The target was a DUF2004 domain-containing protein from Flavobacteriaceae, and its sequence was: MKHLKHAYFGELNTEGLDDYDVLWEENIPYKNGNIIVFFWFCGEDDLSIERLDSFEKFLKDFDAVDEKARKALKVYLEEEPEYMNFHAEELENIPENVDDFVAEMQIETIGLWYSVYEGSIGEVVIDYMIRPEESDEILAVKYDLNGEIRAIDWES
The starting binder, a 67-residue minibinder, was: MRRIKNIDGYEVSYVRFIAELEGGVVYAVAKIKDEPGSLFLRARLISPDADPNRFDNYEVEEATLLN

This is the structural model for those sequences.
């Protein structure tokens, strides 16, 4: 059993956790809303202070993380406008240009994944949604721990 | 557009892909709505032409309740 103490995450106790239980969950105020952050348990062997420090950095620098993600979302939507077009067809008052659309997208959740099965594509996953009260369609921005965006995927 | 998701008899608030395996198989986790617990899922894409990023295009083969 592992007990870790971390300045940002507090006391983390892995006793009795199975893989993919929630290790840590917090609502973080951000701009005009709240983001739910889920820290997923991915086994004791890969849980380390170094990983915790990396996630803390992402969360403390989140304004910059968000800015970089939104720049990537703009490029993504300019090349693949289907997410925008779908919502413009289904809802009213959807922004017509990409810059305004991206600016209106809301962040619902952040997922923190320090180790996963082979085939995983992101350690920090940020869920952007244009109208979360009316649509369950997500553009997931997937970062690695080096701060590179590895994928943007339209999920539902 | 907002749809209630029900997986293995549970109402879930979201599904996240964990890993992509061969043959269109994925592992995923579903957070059970409004209560503790999650489902660990093994699922298979219903056809090779289906969009692999939409969980609705998967047939769940195994579901395990997590604490």
């Amino acid at each position: 059993m592992k007990h870790l103490k971390h300045a940002y995450f507090g006391e983390l106790n892995t006793e009795g956790l199975d893989d993919y239980d929630v290790l840590w969950e917090e609502n973080i105020p951000y701009k005009n809303g709240n983001i739910i952050v889920f820290f997923w348990f991915c086994g004791e062997d890969d849980l380390s202070i170094e990983r915790l420090d990396s996630f803390e950095k992402f969360l403390k620098d989140f304004d910059a993380v968000d800015e970089k993600a939104r720049k990537a979302l703009k490029v993504y939507l300019e090349e693949e406008p289907e997410y925008m077009n779908f919502h413009a067809e289904e809802l009213e008052n959807i922004p017509e240009n990409v810059d305004d659309f991206v600016a209106e997208m809301q962040i619902e959740t952040i997922g923190l994944w320090y180790s996963v099965y082979e085939g995983s594509i992101g350690e920090v996953v940020i869920d952007y949604m244009i109208r979360p009260e009316e649509s369950d369609e997500i553009l997931a921005v997937k970062y690695d721990l080096n701060g590179e965006i590895r994928a943007i995927d339209w999920e539902s | 557009m907002r749809r209630i998701k029900n997986i293995d008899g549970y109402e879930v608030s979201y599904v996240r892909f964990i890993a992509e395996l061969e043959g269109g198989v994925v592992y995923a986790v579903a957070k059970i709505k409004d209560e503790p617990g999650s489902l660990f899922l093994r699922a298979r894409l219903i056809s090779p032409d289906a969009d692999p990023n939409r969980f609705d295009n998967y047939e769940v083969e195994e579901a395990t309740l997590l604490n």
Every structure you will hear about was modelled, and whether a substitution helped, hurt or did nothing was likewise judged by computation, never measured at the bench.

The first mutant carried three substitutions in the binder's strands: lysine 5 to arginine, serine 38 to glutamate and leucine 66 to phenylalanine. Scoring the trio suggested poorer binding to the target, so the starting design remained the running best. Neither design had a pose we could trust, so no contact could be read at these positions, before or after, and the contacts gave no reason for the result.

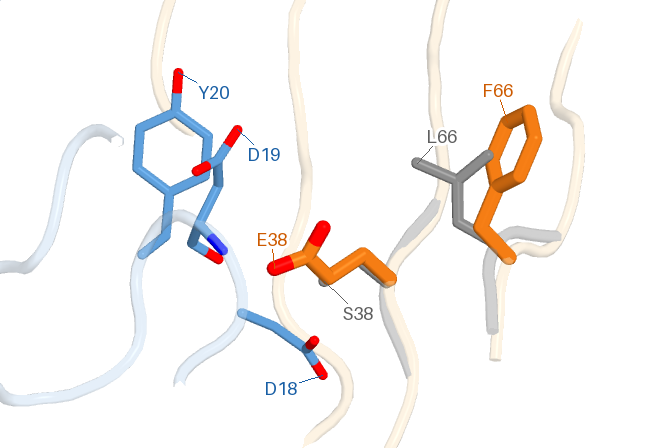
Close-up of leucine 66 to phenylalanine and serine 38 to glutamate, old side chains gray, new ones orange and target residues Asp18, Asp19 and Tyr20 blue, with the old binder laid onto the new pose. Throughout, dashed lines are the polar contacts of just the one model drawn; the text counts only contacts that most of the models share.

Next, isoleucine 18 in strand 2 went to phenylalanine, while two loop asparagines, 53 and 67, both went to glycine. On this prediction, the three together would make binding weaker, and they were dropped. The pose was again unreliable on both sides. Glycine does remove a polar side chain and loosen the backbone, but we couldn't say whether that mattered here.

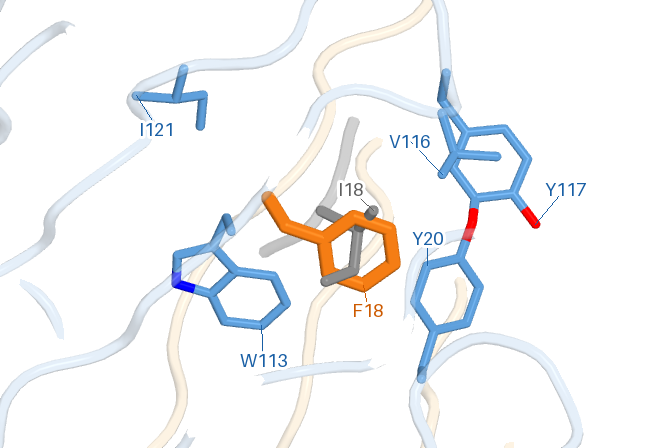
Close-up of isoleucine 18 to phenylalanine, with target residues Tyr20, Trp113, Val116, Tyr117 and Ile121.

The third mutant, still built on the starting design, took arginine 2 to histidine, lysine 5 to glutamine and arginine 16 to phenylalanine. Computed for this set: weaker binding to the target, so nothing was kept. All three substitutions removed or reduced positive charge. That may have cost something against a target with many acidic residues, but without a dependable pose it was only a guess.

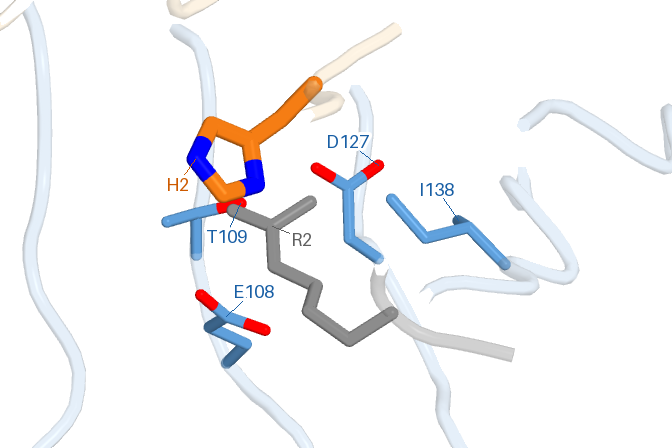
Close-up of arginine 2 to histidine, with target residues Glu108, Thr109, Asp127 and Ile138 and the old binder laid onto the new pose.

Then came alanine 19 to glutamate, leucine 41 to isoleucine and arginine 54 to lysine. Basically, the model had this set pushing binding upward, and all three became part of the running best. A readable pose appeared too. The binder's Glu19 lay against the target's Glu118, two like charges close together, which was hardly an obvious gain. Ile41 had no steady contact, and Lys54, in a loop, only grazed the target's Glu137 and Ser156. The contacts didn't tell us which substitution had helped.

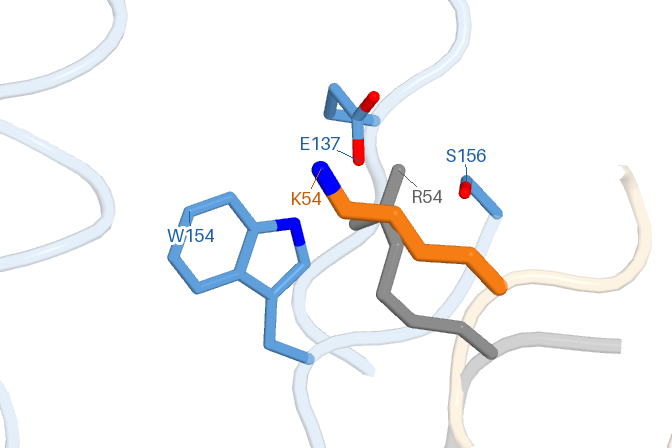
Close-up of arginine 54 to lysine, with target residues Glu137, Trp154 and Ser156.

On that background, arginine 2 went to alanine, valine 26 to alanine and alanine 63 to valine. The set was likely, relative to the running best, beneficial for binding the target, by a large predicted margin, and it was carried forward. Yet Arg2 had hydrogen-bonded to the backbone of the target's Pro132, paired backbone to backbone with Glu134, and lain against Glu133 and Asp136. Ala2 kept only light touches on Met129, Pro132 and Ser135. Positions 26 and 63 had no steady target contact either way. Elsewhere, the binder's Lys54 now rested on the target's Trp154. The lost contacts at position 2 certainly didn't explain the gain.

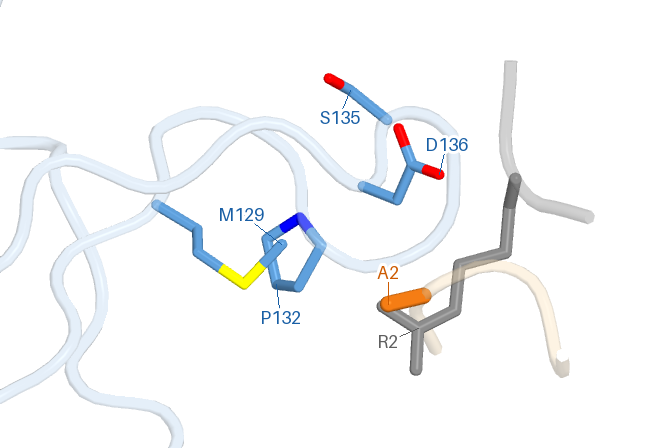
Close-up of arginine 2 to alanine, with target residues Met129, Pro132, Ser135 and Asp136 and the old binder laid onto the new pose.

The next mutant combined tyrosine 14 to alanine, glutamate 19 to histidine and valine 29 to alanine. Its engagement with the target likely faded, and badly, so the running best stood. Tyr14, in strand 2, had lain across the target's Phe38, Trp40, Thr109 and Trp113; Ala14 just reached Phe38. Val29, in strand 3, had covered Trp40 and Trp113, and Ala29 kept only Trp40. His19 lightly met Glu118. The likeliest reason was lost bulk over an aromatic surface, though positions 14 and 29 changed together.

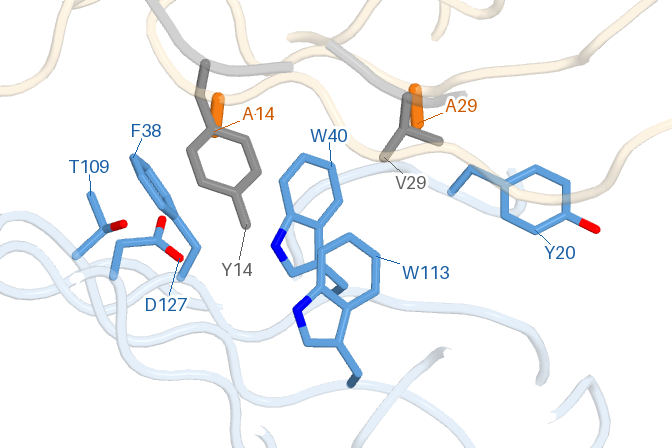
Close-up of tyrosine 14 to alanine and valine 29 to alanine, with target residues Tyr20, Phe38, Trp40, Thr109, Trp113 and Asp127.

Glutamate 19 to lysine, lysine 54 to asparagine and leucine 65 to isoleucine followed. Scoring them suggested much poorer binding to the target, and they were discarded. In the running best, Lys54 formed a salt bridge with the target's Glu137 and lay on Trp154, while Leu65 lightly met Asp18 and Glu19 had no steady contact. The mutant's pose was unreliable. Asparagine has no charge to offer Glu137, which may have contributed.

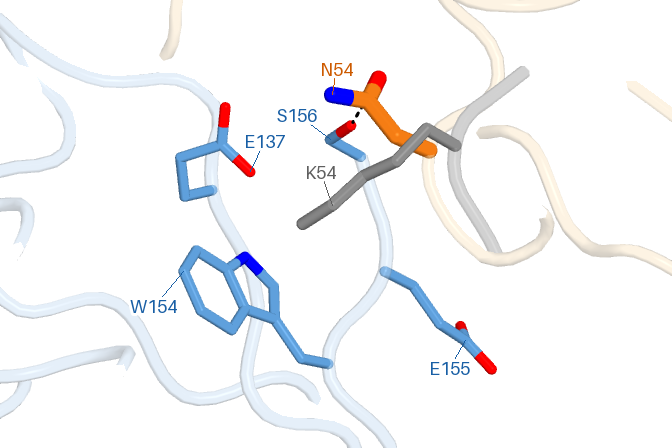
Close-up of lysine 54 to asparagine, with target residues Glu137, Trp154, Glu155 and Ser156.

Then arginine 16 to alanine, phenylalanine 17 to alanine and lysine 54 to arginine. On this prediction, the set would make binding weaker, and the running best was unchanged. Arg16, in strand 2, had bridged the target's Asp127 and Glu155 and rested on Trp113 and Ile121; Ala16 kept only Trp113. Phe17 lost a light touch on Ile121. Arg54 held the Glu137 bridge and the Trp154 contact, and added a hydrogen bond to Ser156. The missing charge at position 16 was the plausible cost.

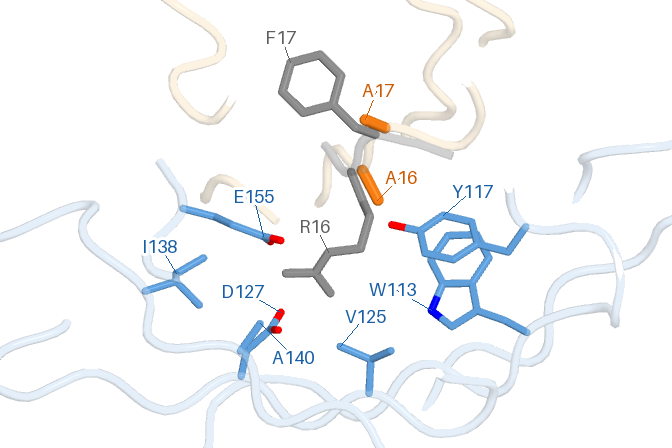
Close-up of arginine 16 to alanine and phenylalanine 17 to alanine, with target residues Trp113, Tyr117, Val125, Asp127, Ile138, Ala140 and Glu155.

Asparagine 53 to serine, leucine 65 to tyrosine and asparagine 67 to glutamine came next. Computed for these three: far weaker binding to the target, and none was kept. Asn53 had lain against the target's Glu155 and paired backbone to backbone with Ser156. Leu65 had grazed Asp18, and Asn67 had hydrogen-bonded to Asp18 through its own backbone. None of this could be traced in the mutant, whose pose was unreliable, so the cause stayed open.

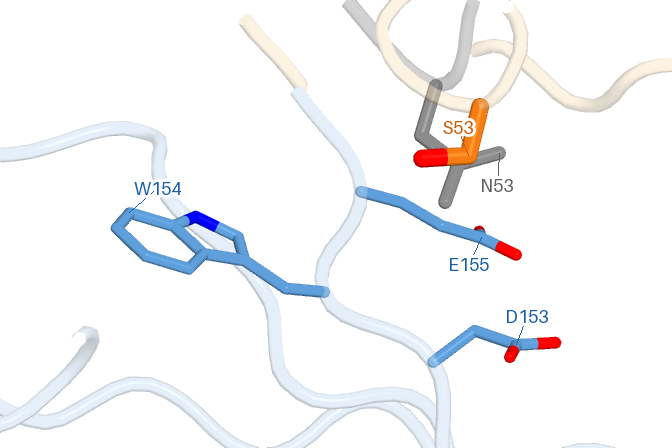
Close-up of asparagine 53 to serine, with target residues Asp153, Trp154 and Glu155.

After that we saw glutamate 19 to asparagine, valine 29 to isoleucine and lysine 54 to arginine. Basically, the model had them pushing binding sharply downward, so they were left behind. Val29 had covered the target's Trp40 and Trp113, and Lys54 had bridged Glu137. Arginine keeps that positive charge, and isoleucine is just slightly larger than valine, so simple chemistry didn't account for so large a drop. Nor did the pose, which couldn't be trusted.

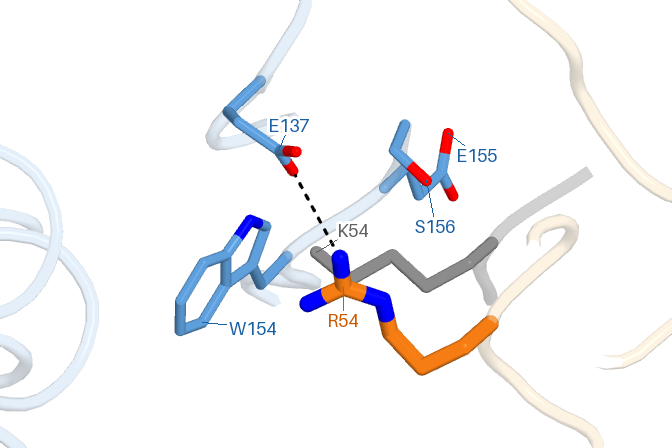
Close-up of lysine 54 to arginine, with target residues Glu137, Trp154, Glu155 and Ser156.

The following mutant had alanine 2 to methionine, tyrosine 14 to arginine and valine 29 to leucine. The set was likely, relative to the running best, strongly detrimental to binding the target, and was rejected. No reliable pose survived to show the new contacts. Tyr14 had sat on Phe38, Trp40, Thr109 and Trp113 of the target, and putting a charged side chain in that largely aromatic setting was a plausible problem, though not an isolated one.

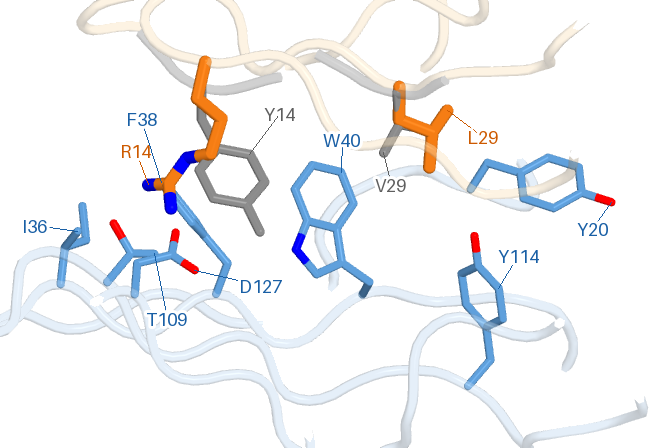
Close-up of tyrosine 14 to arginine and valine 29 to leucine, with target residues Tyr20, Ile36, Phe38, Trp40, Thr109, Tyr114 and Asp127 and the variant laid onto the earlier design's pose.

Next came tyrosine 14 to leucine, isoleucine 18 to valine and serine 38 to aspartate. This variant's engagement with the target likely faded, again by a large margin, and the running best held. Leu14 made only light contacts, with Trp40, Thr109, Asp127 and Ile138. Val18 still covered the target's Tyr20 and Trp113, as Ile18 had. Ser38, in strand 4, had hydrogen-bonded to Asp21; Asp38 put a second negative charge beside it, while reaching Trp40. Lost aromatic contact and charge repulsion were both credible costs.

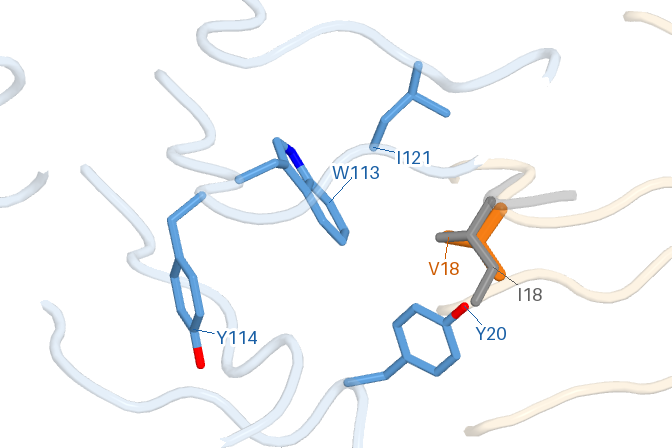
Close-up of isoleucine 18 to valine, with target residues Tyr20, Trp113, Tyr114 and Ile121.

Alanine 2 to arginine, lysine 54 to serine and phenylalanine 55 to tyrosine made up the next mutant. Scoring it suggested poorer binding to the target, and the running best remained. Arg2 regained a hydrogen bond to Pro132's backbone and lay against Glu133. Ser54 swapped the Glu137 salt bridge for a hydrogen bond to Ser156, and Tyr55 lost its backbone pairing with that same serine. The lost charge at 54 may have outweighed the gain at 2.

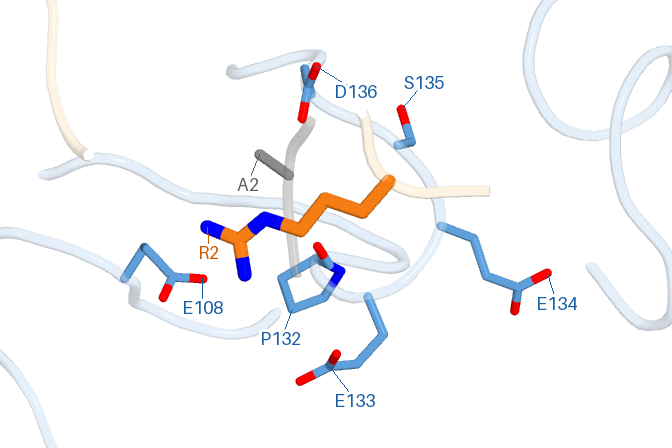
Close-up of alanine 2 to arginine, with target residues Glu108, Pro132, Glu133, Glu134, Ser135 and Asp136 and the old binder laid onto the new pose.

Then arginine 16 to lysine, glutamate 19 to tyrosine and valine 29 to isoleucine. On this prediction, they would make binding much weaker, and they were not kept. Lys16 still bridged Asp127 and Glu155, but no longer rested on Trp113 or Ile121. Tyr19 found the target's Tyr20, and Ile29 kept Trp40 but lost Trp113. The whole pose moved, and the binder's Tyr14 came off Trp40. Preserving the charge at 16 evidently wasn't enough, but with the shift we couldn't assign the loss.

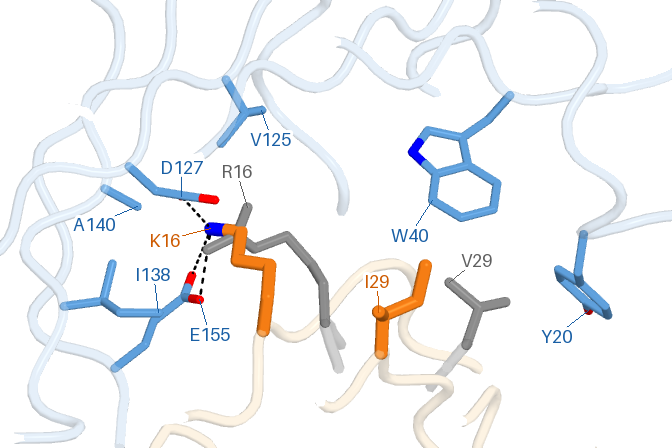
Close-up of arginine 16 to lysine and valine 29 to isoleucine, with target residues Tyr20, Trp40, Val125, Asp127, Ile138, Ala140 and Glu155.

Phenylalanine 17 to histidine, lysine 31 to methionine and leucine 66 to arginine followed. Computed for this set: far weaker binding to the target, so it was dropped. His17 gained a hydrogen bond to Ser156's backbone, and Met31 stayed on Phe38 as Lys31 had. Leu66, in strand 5, had covered Asp18, Tyr20 and Asp21; Arg66 made a salt bridge with Asp21 instead. The pose shifted and Tyr14 left Phe38 and Trp40. New polar bonds apparently didn't repay the lost nonpolar contact.

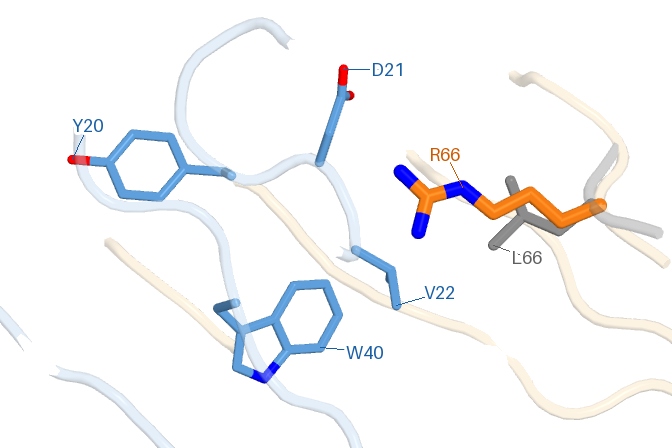
Close-up of leucine 66 to arginine, with target residues Tyr20, Asp21, Val22 and Trp40 and the old binder laid onto the new pose.

The next three were lysine 54 to arginine, phenylalanine 55 to tryptophan and leucine 66 to isoleucine. Basically, the model had them pushing binding far downward, and the running best stood. Arg54 kept both the Glu137 bridge and the Trp154 contact. Trp55 lost the backbone pairing with Ser156, and Ile66 held on to Asp21 but not Asp18 or Tyr20. The larger ring at 55 or the altered shape at 66 may have been at fault.

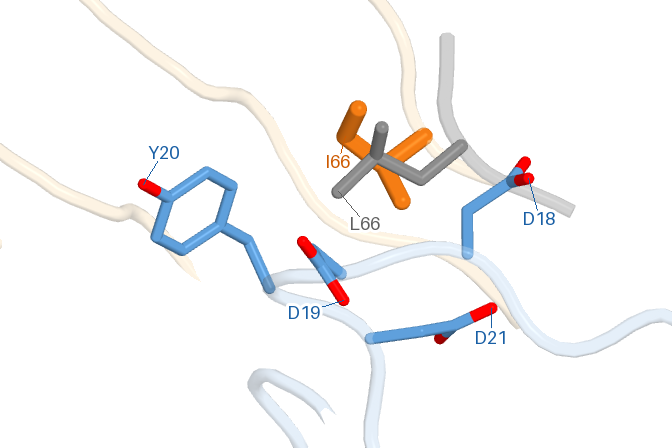
Close-up of leucine 66 to isoleucine, with target residues Asp18, Asp19, Tyr20 and Asp21.

Arginine 3 to lysine, lysine 5 to arginine and glutamate 20 to leucine came after that. The set was likely, relative to the running best, beneficial for binding the target, and all three were carried forward. Lys3 lay against Asp136 just as Arg3 had. Arg5 gave up a salt bridge with Asp136 for light touches on Asp136 and Ser156, and position 20 had no steady target contact before or after. The contacts didn't explain the gain.

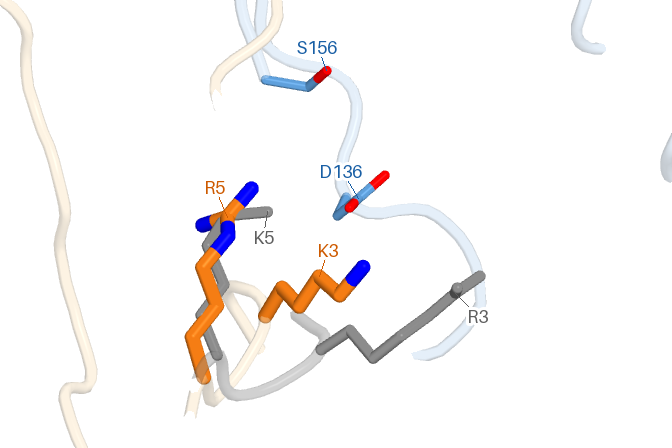
Close-up of arginine 3 to lysine and lysine 5 to arginine, with target residues Asp136 and Ser156.

On the new running best, methionine 1 went to arginine, arginine 16 to isoleucine and isoleucine 18 to methionine. This variant's engagement with the target likely faded severely, and it was set aside. Met1's backbone pairing with Pro132 disappeared. Ile16 lay on Thr109 and Asp127 without the salt bridges to Asp127 and Glu155, and Met18 exchanged Tyr20 for Trp40. The binder sat differently overall; the lost charge at 16 was a reasonable suspect.

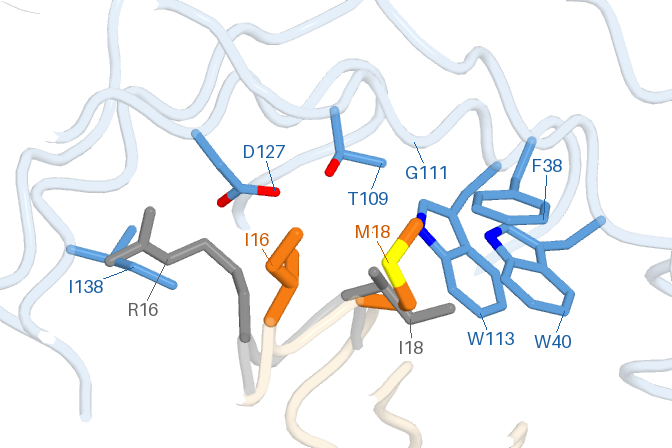
Close-up of isoleucine 18 to methionine and arginine 16 to isoleucine, with target residues Phe38, Trp40, Thr109, Gly111, Trp113, Asp127 and Ile138 and the old binder laid onto the new pose.

Another mutant took alanine 2 to histidine, valine 29 to methionine and lysine 31 to tyrosine. Scoring it suggested much poorer binding to the target, and it was rejected. Ala2 had only grazed Glu108, whereas Val29 had covered Trp40 and Trp113, and Lys31 had lain on Phe38. The mutant's pose was unreliable, so its contacts couldn't explain the drop.

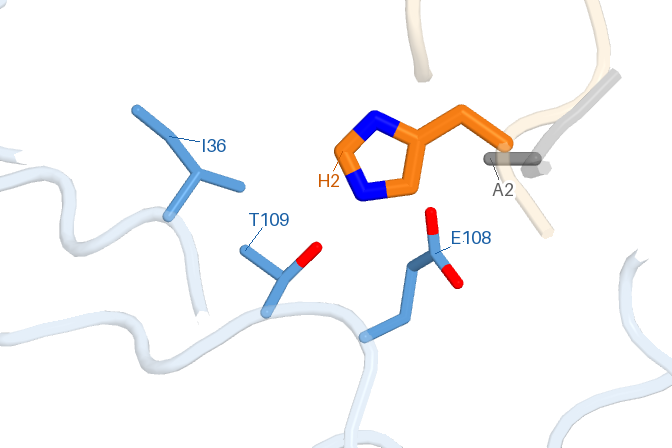
Close-up of alanine 2 to histidine, with target residues Ile36, Glu108 and Thr109 and the variant laid onto the earlier design's pose.

That left the mutant with Lys3, Arg5 and Leu20 as the best overall, predicted to bind far better than the start and with a confident modelled interface: MAKIRNIDGYEVSYVRFIELLEGGVAYAVAKIKDEPGSLFIRARLISPDADPNKFDNYEVEEVTLLN

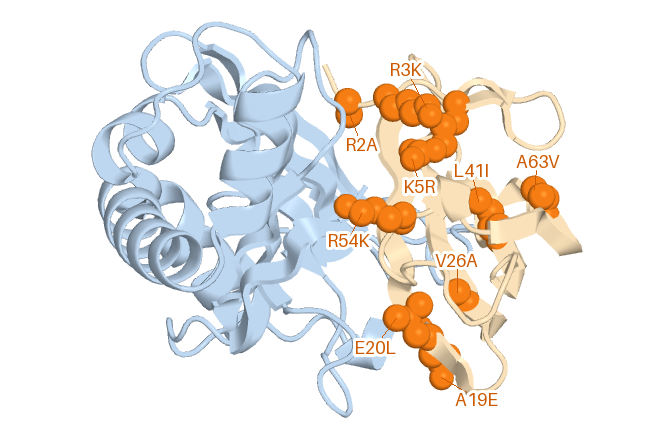
The whole final complex, target pale blue and binder pale orange, with the side chains that differ from the start as orange spheres.

So what did this target seem to want? The predictions favored an aromatic tyrosine at 14 and a compact valine at 29, over the target's Phe38, Trp40 and Trp113. Every replacement tried at either position sat in a much weaker mutant, though always with company. They favored arginine at 16, where its charge faced Asp127 and Glu155 and its length reached Trp113; lysine kept the first but not the second. Isoleucine at 18 and leucine at 66 supplied nonpolar cover around Tyr20. At 54, a positive charge suited Glu137, but arginine never appeared in a winning mutant after lysine arrived. Small, polar Ser38 suited Asp21, so an acid there was best avoided. Around Ser156 and Asp18, the binder's backbone did much of the work, which argued for leaving 53, 55 and 67 alone. Position 2 tolerated alanine, and restoring arginine there didn't pay in the one combination tried. And the winning sets remained partly unexplained, so their individual substitutions deserved testing one at a time.